The starting design is a 68-residue minibinder with three helices, and its target is a DUF968 domain-containing protein from Hyphomicrobiales.

Target sequence: MGFAVNRPSTAFSLSPTDRKRPAKKDADYLKWLHELPCVVTGVRPVDPAHVSYADPRYGKRERGKSEKADDRWAVPLCRAEHDKQHSMDERAYWQSVGIDPLQVALAIYGVKGDNTMAEIIIRNARQKP

Starting design: GREEFEEFFENFIPFIVRIIRRNRERSSEEFMKALFGFFRSFFEDTFDDDGEEFARLFWERFRREFSS

Folding the sequences together gives this model.
Amino acid sequence: MGFAVNRPSTAFSLSPTDRKRPAKKDADYLKWLHELPCVVTGVRPVDPAHVSYADPRYGKRERGKSEKADDRWAVPLCRAEHDKQHSMDERAYWQSVGIDPLQVALAIYGVKGDNTMAEIIIRNARQKP
Amino acid sequence: GREEFEEFFENFIPFIVRIIRRNRERSSEEFMKALFGFFRSFFEDTFDDDGEEFARLFWERFRREFSS
Repeated sequence: MGFAVNRPSTAFSLSPTDRKRPAKKDADYLKWLHELPCVVTGVRPVDPAHVSYADPRYGKRERGKSEKADDRWAVPLCRAEHDKQHSMDERAYWQSVGIDPLQVALAIYGVKGDNTMAEIIIRNARQKP
Repeated sequence: GREEFEEFFENFIPFIVRIIRRNRERSSEEFMKALFGFFRSFFEDTFDDDGEEFARLFWERFRREFSS
């Protein structure tokens, strides 16, 4: 019934050094992403592209250099866009295409296994409201 | 902090509501049940003791937006 009474202080902090843990794996999700179209172009085939930068709005913390993000933060990119992303700063790439990849990742992970819904999400991510 | 999650909700909920409204072929209840379960787990993993509260806030904000 009651909510949040006497709640202890939490690790609701952006400090990555308070508690470190390995990136969470979800191999089934990564395998499933191959069935989806590119979030940027809509073409296939794709590979999973992990989004590695921190964003406090999603509680996404800074990770060490060369560390992959949790698998849930991956989105499908075709080869051409994957190469383009690798040729430039990751945050700058996503800004240039006008897509928030963390928003997309959360939504498609939430419908993991439902290709129809994931494709609707991806199409809507490319369209302006 | 909480301000950061408020900013997240302001941006994410309209995006999801638009998607649901455009996909009238699917039960919105089934979609939202799956999404709610995911966000509850996500918030609990990411924010420990605050996770259930943030999942509840997400659902309340979604219902308000979806109903209007």

The binder's first two helices lay a row of phenylalanines against the target's helical surface, around target Leu106 and Ala107, and against loops at target Arg57 and Trp73. At the edges, binder Arg26 forms a salt bridge with target Asp114, and binder Phe47 rests on target Phe12. All structures and outcomes here come from a model and have not been verified by measurement.

Each candidate is compared with the working design, the best so far. Replacements are always in the binder.

## Candidate 1: positions 18 and 54

What happens on changing arginine 18 to phenylalanine in the first helix and phenylalanine 54 to glutamine in the third?

Prediction: The candidate is expected to be a much weaker binder. Binder Arg18 originally leans on target Pro129, while binder Phe54 has no lasting target contact. The model cannot place the candidate reliably. Glutamine might disturb the binder's own packing, but the two replacements cannot be separated here.

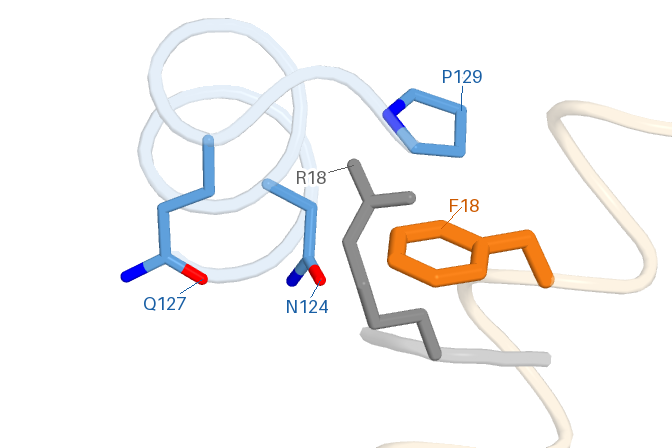
Arginine 18 to phenylalanine near target Asn124, Gln127 and Pro129, with the old side chain gray, the new one orange and target residues blue. Each close-up shows one of several predicted models, with close polar atoms joined by dashes; some don't hold up in repeat predictions, and the text doesn't count them.

## Candidate 2: positions 1 and 42

What about glycine 1 to asparagine at the chain's start, with phenylalanine 42 to leucine in the second helix?

Prediction: The pair is predicted to impair binding. Binder Gly1 only grazes target Phe12, but binder Phe42 sits against target Arg72, Trp73 and Leu106. No dependable pose emerges, perhaps because leucine lacks the broad ring that spans these side chains.

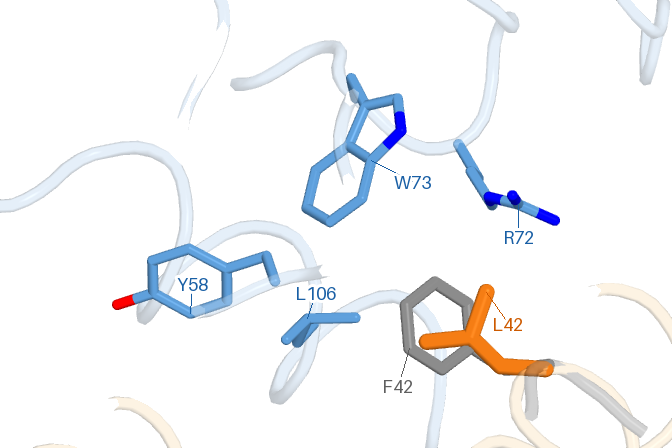
Phenylalanine 42 to leucine, overlaid on the earlier pose, with target Tyr58, Arg72, Trp73 and Leu106.

## Candidate 3: positions 5, 24 and 47

What follows from phenylalanine 5 to leucine in the first helix, plus arginine 24 to serine and phenylalanine 47 to tyrosine in the loops?

Prediction: This combination is expected to enhance affinity. Binder position 5 gives up its contact with target Phe12, and position 24 has no steady partner before or after. The ring at binder position 47 moves from target Phe12 to Leu14, and binder Arg26 gains contact with target Met117. Tyrosine's ring and polar tip may suit the target's loop, though the credit cannot be divided. All three replacements enter the working design.

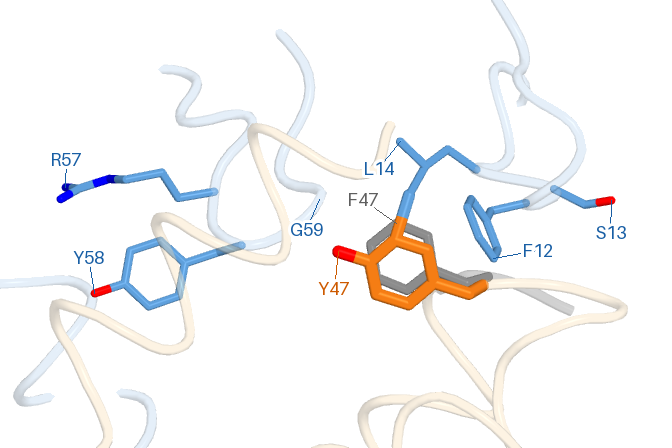
Phenylalanine 47 to tyrosine beside target Phe12, Leu14 and Gly59.

## Candidate 4: positions 30, 47 and 50

How does the binder fare with glutamate 30 to arginine in the second helix, tyrosine 47 to glutamine in the following loop and aspartate 50 to asparagine in the third helix?

Prediction: Affinity is expected to fall sharply. In the working design, binder Glu30 brushes target Met117, binder Tyr47 rests on target Leu14, and binder Asp50 hydrogen-bonds to the backbone of target Ser13. The candidate's placement is uncertain. Losing a ring and a charged acceptor together may loosen the hold on this loop.

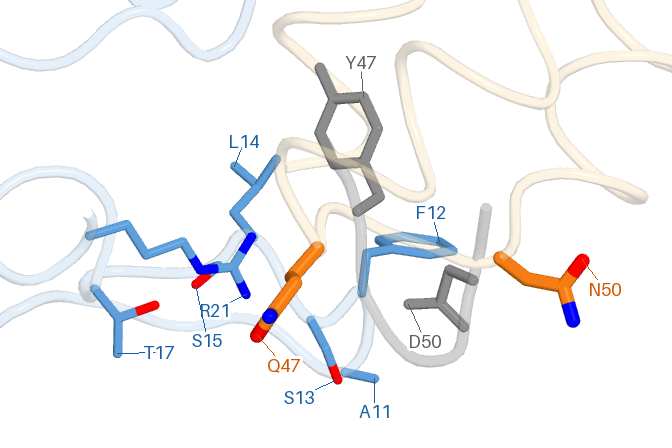
Tyrosine 47 to glutamine and aspartate 50 to asparagine, overlaid on the earlier pose, near target Ser13 and Leu14.

## Candidate 5: positions 5, 45 and 47

What if leucine 5 to phenylalanine is combined with aspartate 45 to glutamate, late in the second helix, and tyrosine 47 to methionine?

Prediction: The candidate is far inferior by the score. Binder Phe5 gains contact with target Arg7 and Phe12, the acid at position 45 switches its salt bridge from target Lys24 to Arg72, and binder Met47 meets target Ala11 instead of Leu14. The pose shifts, separating binder Thr46 from target Gly59 and binder Phe54 from target Phe12. The new contacts apparently fail to compensate.

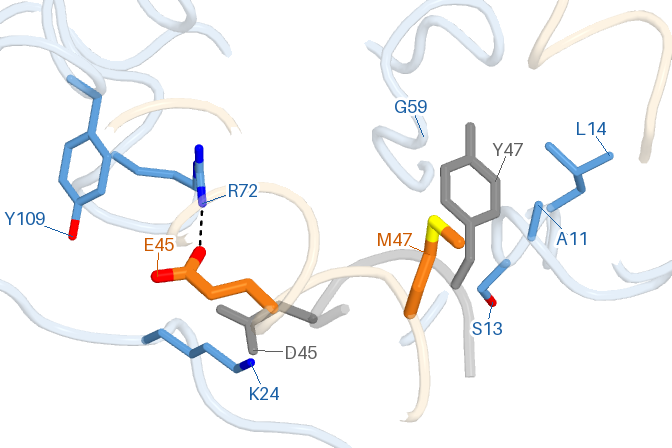
Tyrosine 47 to methionine and aspartate 45 to glutamate, with target Ala11, Leu14, Lys24 and Arg72.

## Candidate 6: positions 18 and 22

What comes of arginine 18 to phenylalanine with arginine 22 to glutamine, a turn apart in the first helix?

Prediction: A much stronger binder is expected. The arginines had reached toward the target's tail, with Arg18 on target Pro129 and Arg22 only skimming nearby residues. Now binder Phe18 lies on target Asn124, while binder Gln22 and Ile19 both gain contact with target Ile120. Uncharged side chains may settle more closely on this partly hydrophobic helix. Both replacements join the working design. Phe18 also appeared in candidate 1, so its companion replacement or the surrounding sequence evidently matters.

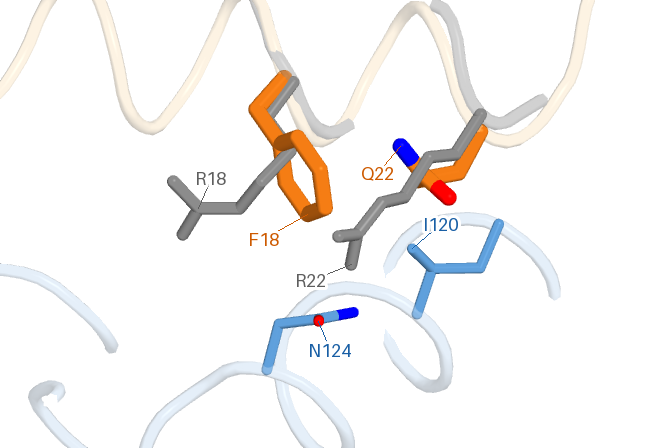
Arginine 22 to glutamine and arginine 18 to phenylalanine beside target Ile120 and Asn124, with the old binder overlaid on the new pose.

## Candidate 7: positions 2 and 46

What is the effect of arginine 2 to aspartate, early in the first helix, with threonine 46 to alanine at the end of the second?

Prediction: These replacements are predicted to impair binding severely. Binder Arg2 had lain on target Phe12 and binder Thr46 on target Gly59. The model finds no convincing arrangement, possibly because both new side chains are too short to reach those partners.

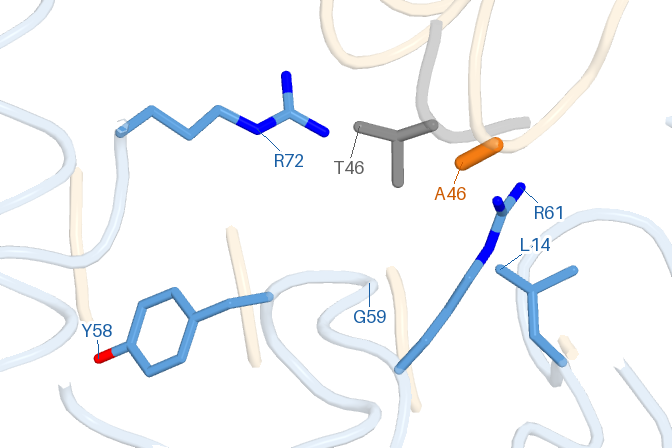
Threonine 46 to alanine near target Tyr58, Gly59 and Arg72.

## Candidate 8: positions 46 and 47

And if threonine 46 to alanine comes with the neighboring tyrosine 47 to methionine?

Prediction: The pair is expected to reduce affinity greatly. Both original residues touch target Gly59, and binder Tyr47 also covers target Leu14. The candidate has no reliable pose. Glycine leaves the target's backbone exposed, and a small alanine and flexible methionine may fit it less snugly.

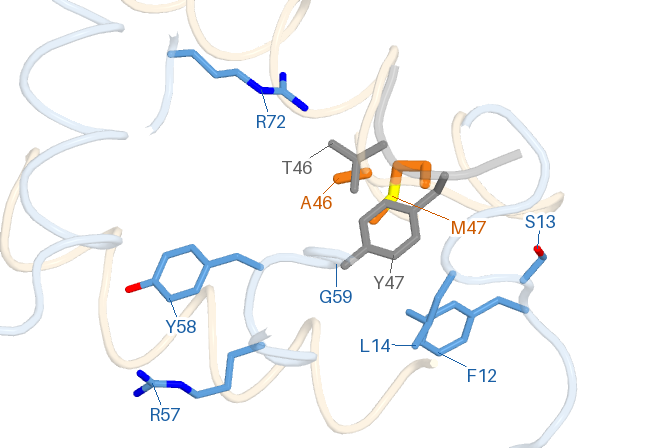
Tyrosine 47 to methionine and threonine 46 to alanine, overlaid on the earlier pose, near target Leu14 and Gly59.

## Candidate 9: positions 12 and 47

How does phenylalanine 12 to histidine, in the middle of the first helix, work with tyrosine 47 to methionine?

Prediction: The result is expected to be a far weaker binder. Binder Phe12 had nestled against target Gln103, Leu106 and Ala107, a largely nonpolar patch that may suit histidine poorly. Binder position 47 also loses the ring that covered target Leu14 and Gly59. The pose becomes uncertain, and either replacement could be responsible.

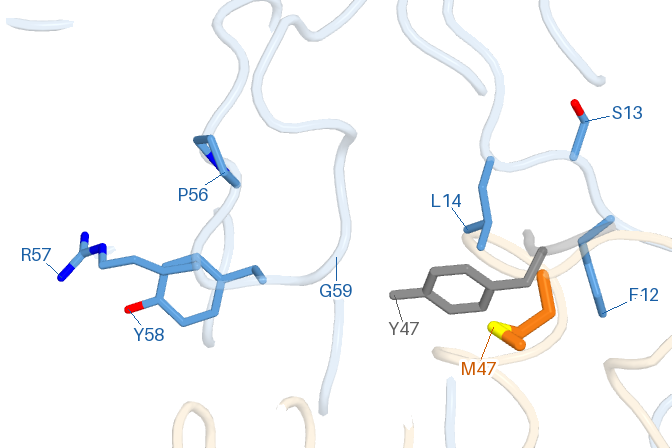
Tyrosine 47 to methionine among target Phe12, Leu14 and Gly59.

## Candidate 10: positions 42 and 45

What does the second helix make of phenylalanine 42 to leucine with aspartate 45 to glutamate?

Prediction: A large loss of affinity is expected. Beforehand, binder Phe42 spans target Arg72, Trp73 and Leu106, and the backbone of binder Asp45 hydrogen-bonds to target Thr17. As in candidate 2, the model cannot settle a binder carrying Leu42. This suggests the ring matters, although it is never replaced alone.

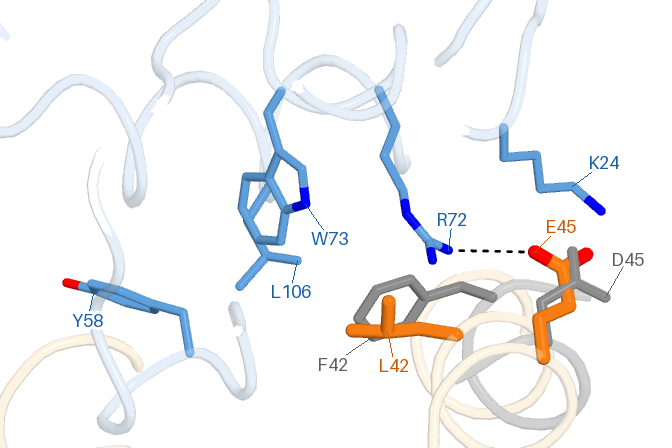
Aspartate 45 to glutamate and phenylalanine 42 to leucine, with target Lys24, Arg72, Trp73 and Leu106.

## Candidate 11: positions 16, 30 and 45

What results from isoleucine 16 to leucine in the first helix, with glutamate 30 to arginine and aspartate 45 to glutamate in the second?

Prediction: By the score, this candidate is greatly inferior. Binder position 16 loses its faint contact with target Ala107, and position 30 still has no steady partner. Binder position 45 trades its backbone bond to target Thr17 for a salt bridge with target Arg72. Meanwhile binder Glu4 leaves target Arg57, and binder Gln22 leaves target Ile120. The longer acid may find its new partner at the expense of the wider fit.

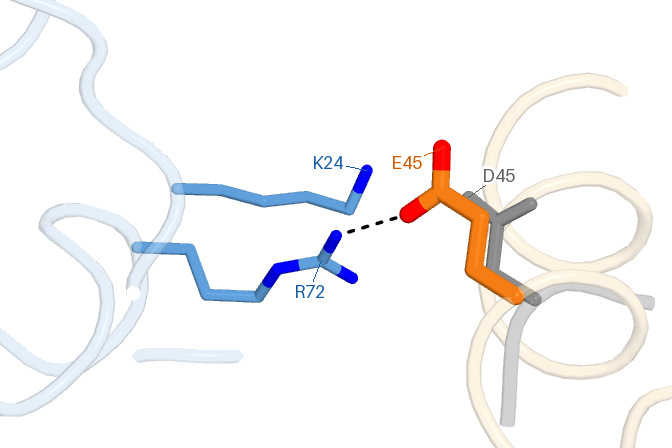
Aspartate 45 to glutamate near target Lys24 and Arg72.

## Candidate 12: positions 2 and 15

What happens in the first helix with arginine 2 to methionine and phenylalanine 15 to valine?

Prediction: Binding is predicted to suffer heavily. Binder Arg2 had rested on target Phe12, and binder Phe15 had bridged target Gln103 and Ile121. No trustworthy pose remains. Valine is probably too small to span that gap and is less favorable in a helix, though Met2 may contribute too.

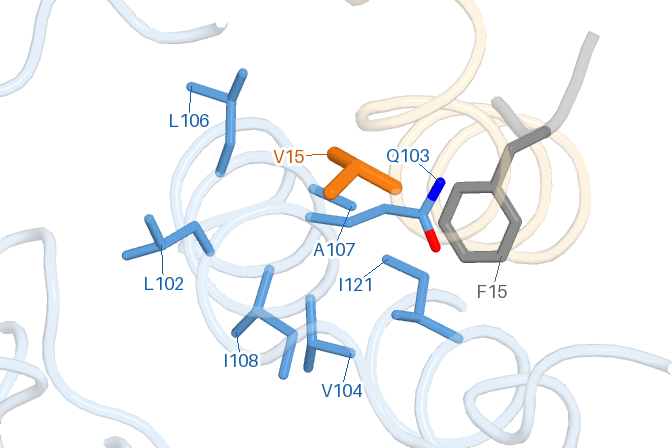
Phenylalanine 15 to valine, overlaid on the earlier pose, near target Gln103, Ala107 and Ile121.

## Candidate 13: positions 19 and 46

What about isoleucine 19 to tryptophan in the first helix and threonine 46 to isoleucine in the second?

Prediction: Together they are expected to reduce affinity steeply. Binder Ile19 had fitted among target Ile120, Ile121 and Asn124, and binder Thr46 against target Gly59. The candidate cannot be positioned with confidence. Tryptophan may crowd its site, while isoleucine, like alanine earlier, removes threonine's hydroxyl and alters its size.

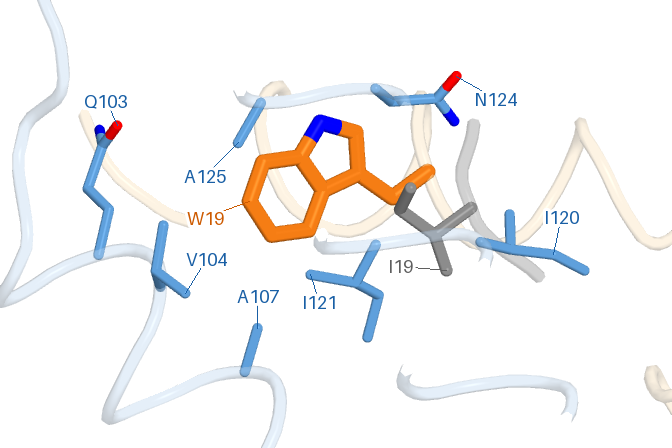
Isoleucine 19 to tryptophan beside target Ile120, Ile121 and Asn124.

## Candidate 14: positions 1, 22 and 45

How do glycine 1 to serine, glutamine 22 to arginine and aspartate 45 to glutamate act together?

Prediction: The model points to a much weaker binder. Binder position 1, which had grazed target Leu14, forms a backbone hydrogen bond with target Phe12. Binder position 22 trades target Ile120 for hydrogen bonds to Asn124 and Gln127, and position 45 trades target Thr17 for salt bridges with Lys24 and Arg72.

The pose shifts, bringing binder Asn11 to target Arg57 and Gln103. Binder Phe15 gains target Val104 but loses Ile121, binder Phe39 leaves target Leu106, and binder Glu4 leaves target Arg57. The added polar bonds seem not to repay the lost packing.

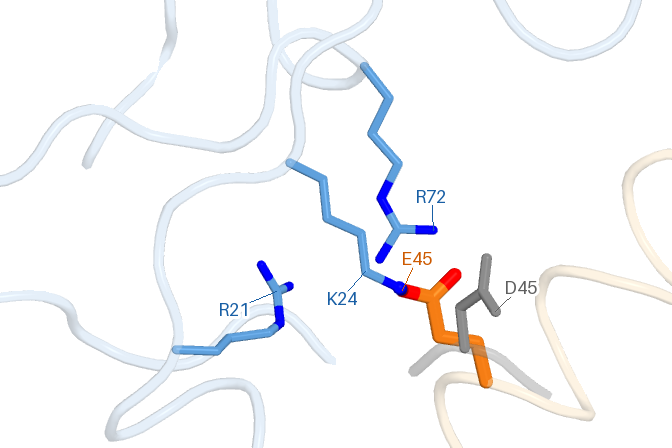
Aspartate 45 to glutamate with target Arg21, Lys24 and Arg72.

## Candidate 15: positions 4 and 39

What follows from glutamate 4 to leucine in the first helix and phenylalanine 39 to threonine in the second?

Prediction: The pair is predicted to impair binding markedly. Binder Leu4 keeps target Pro56 but loses Arg57, whose charge better complements glutamate. Binder Thr39 no longer reaches target Leu106. Binder Asn11 and Phe15 gain contacts with target Gln103 and Ala125, respectively, but binder Arg2 leaves target Phe12, and binder Ile19 and Gln22 leave target Ile120. The disturbance appears to spread along the interface.

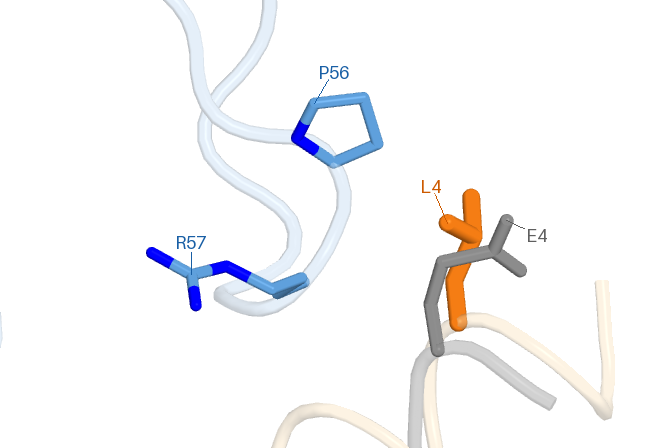
Glutamate 4 to leucine beside target Pro56 and Arg57.

## Candidate 16: positions 8, 26 and 31

What is the effect of phenylalanine 8 to tyrosine in the first helix, arginine 26 to glycine in the next loop and phenylalanine 31 to histidine in the second helix?

Prediction: Affinity is expected to drop substantially. Binder Phe8 had packed against target Arg57, Tyr58 and Leu106, and binder Phe31 against target Val111 and Met117. Binder Arg26 had paired with target Asp114 while lying on Thr116 and Met117. The model offers no secure pose. Glycine cannot form the salt bridge, and the more polar rings may suit their sites less well.

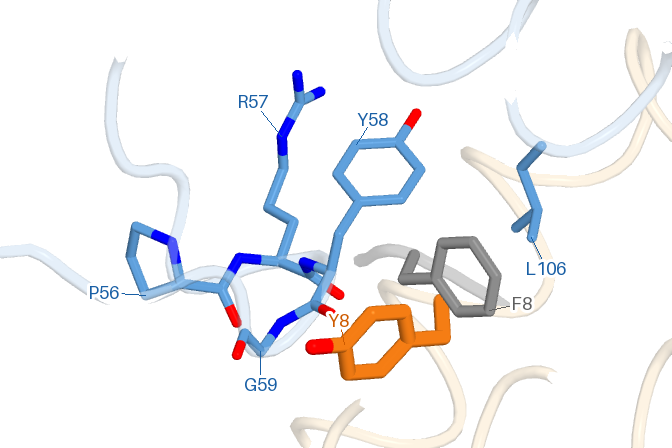
Phenylalanine 8 to tyrosine, overlaid on the earlier pose, near target Arg57, Tyr58 and Leu106.

## What the target wants

The best design overall is candidate 6, which carries Leu5, Phe18, Gln22, Ser24 and Tyr47. It has a confidently modelled interface and is expected to be a much stronger binder than the starting design.

Final design: GREELEEFFENFIPFIVFIIRQNSERSSEEFMKALFGFFRSFFEDTYDDDGEEFARLFWERFRREFSS

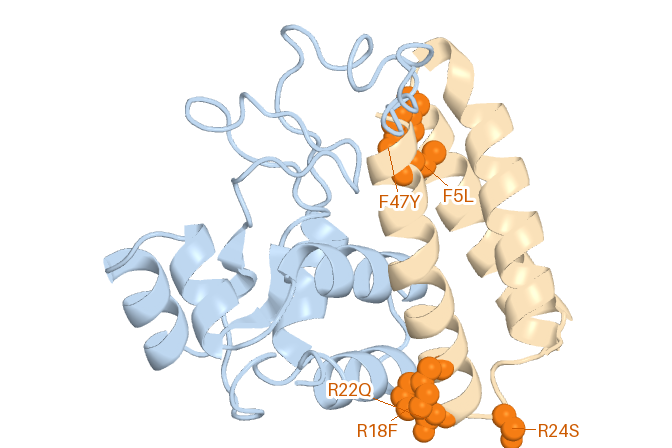
The final complex, with the target pale blue, the binder pale orange and side chains that differ from the start as orange spheres.

Because replacements always come in groups, preferences at single positions are inferences. The predictions favor a hydrophobic center, with binder phenylalanines 8, 12, 38, 39 and 42 around target Leu106, and 15 and 31 on target Ile121 and Met117, respectively. Along target Ile120 and Asn124, they favor a medium-sized aliphatic residue at binder position 19, with uncharged Phe18 and Gln22 beside it.

At the edges, they favor binder Arg26 opposite target Asp114, binder Glu4 beside target Arg57 and binder Arg2 on target Phe12. The loops around target Leu14, Thr17 and Gly59 appear best served by binder Asp45, Thr46 and an aromatic ring at 47, preferably tyrosine.

The predictions argue against smaller or more polar residues in place of the central rings, a bulky one at 19, and glutamine or methionine at 47. They also disfavor giving up close packing for extra polar bonds: every candidate with Glu45 is predicted to bind much more weakly, even when it forms new salt bridges.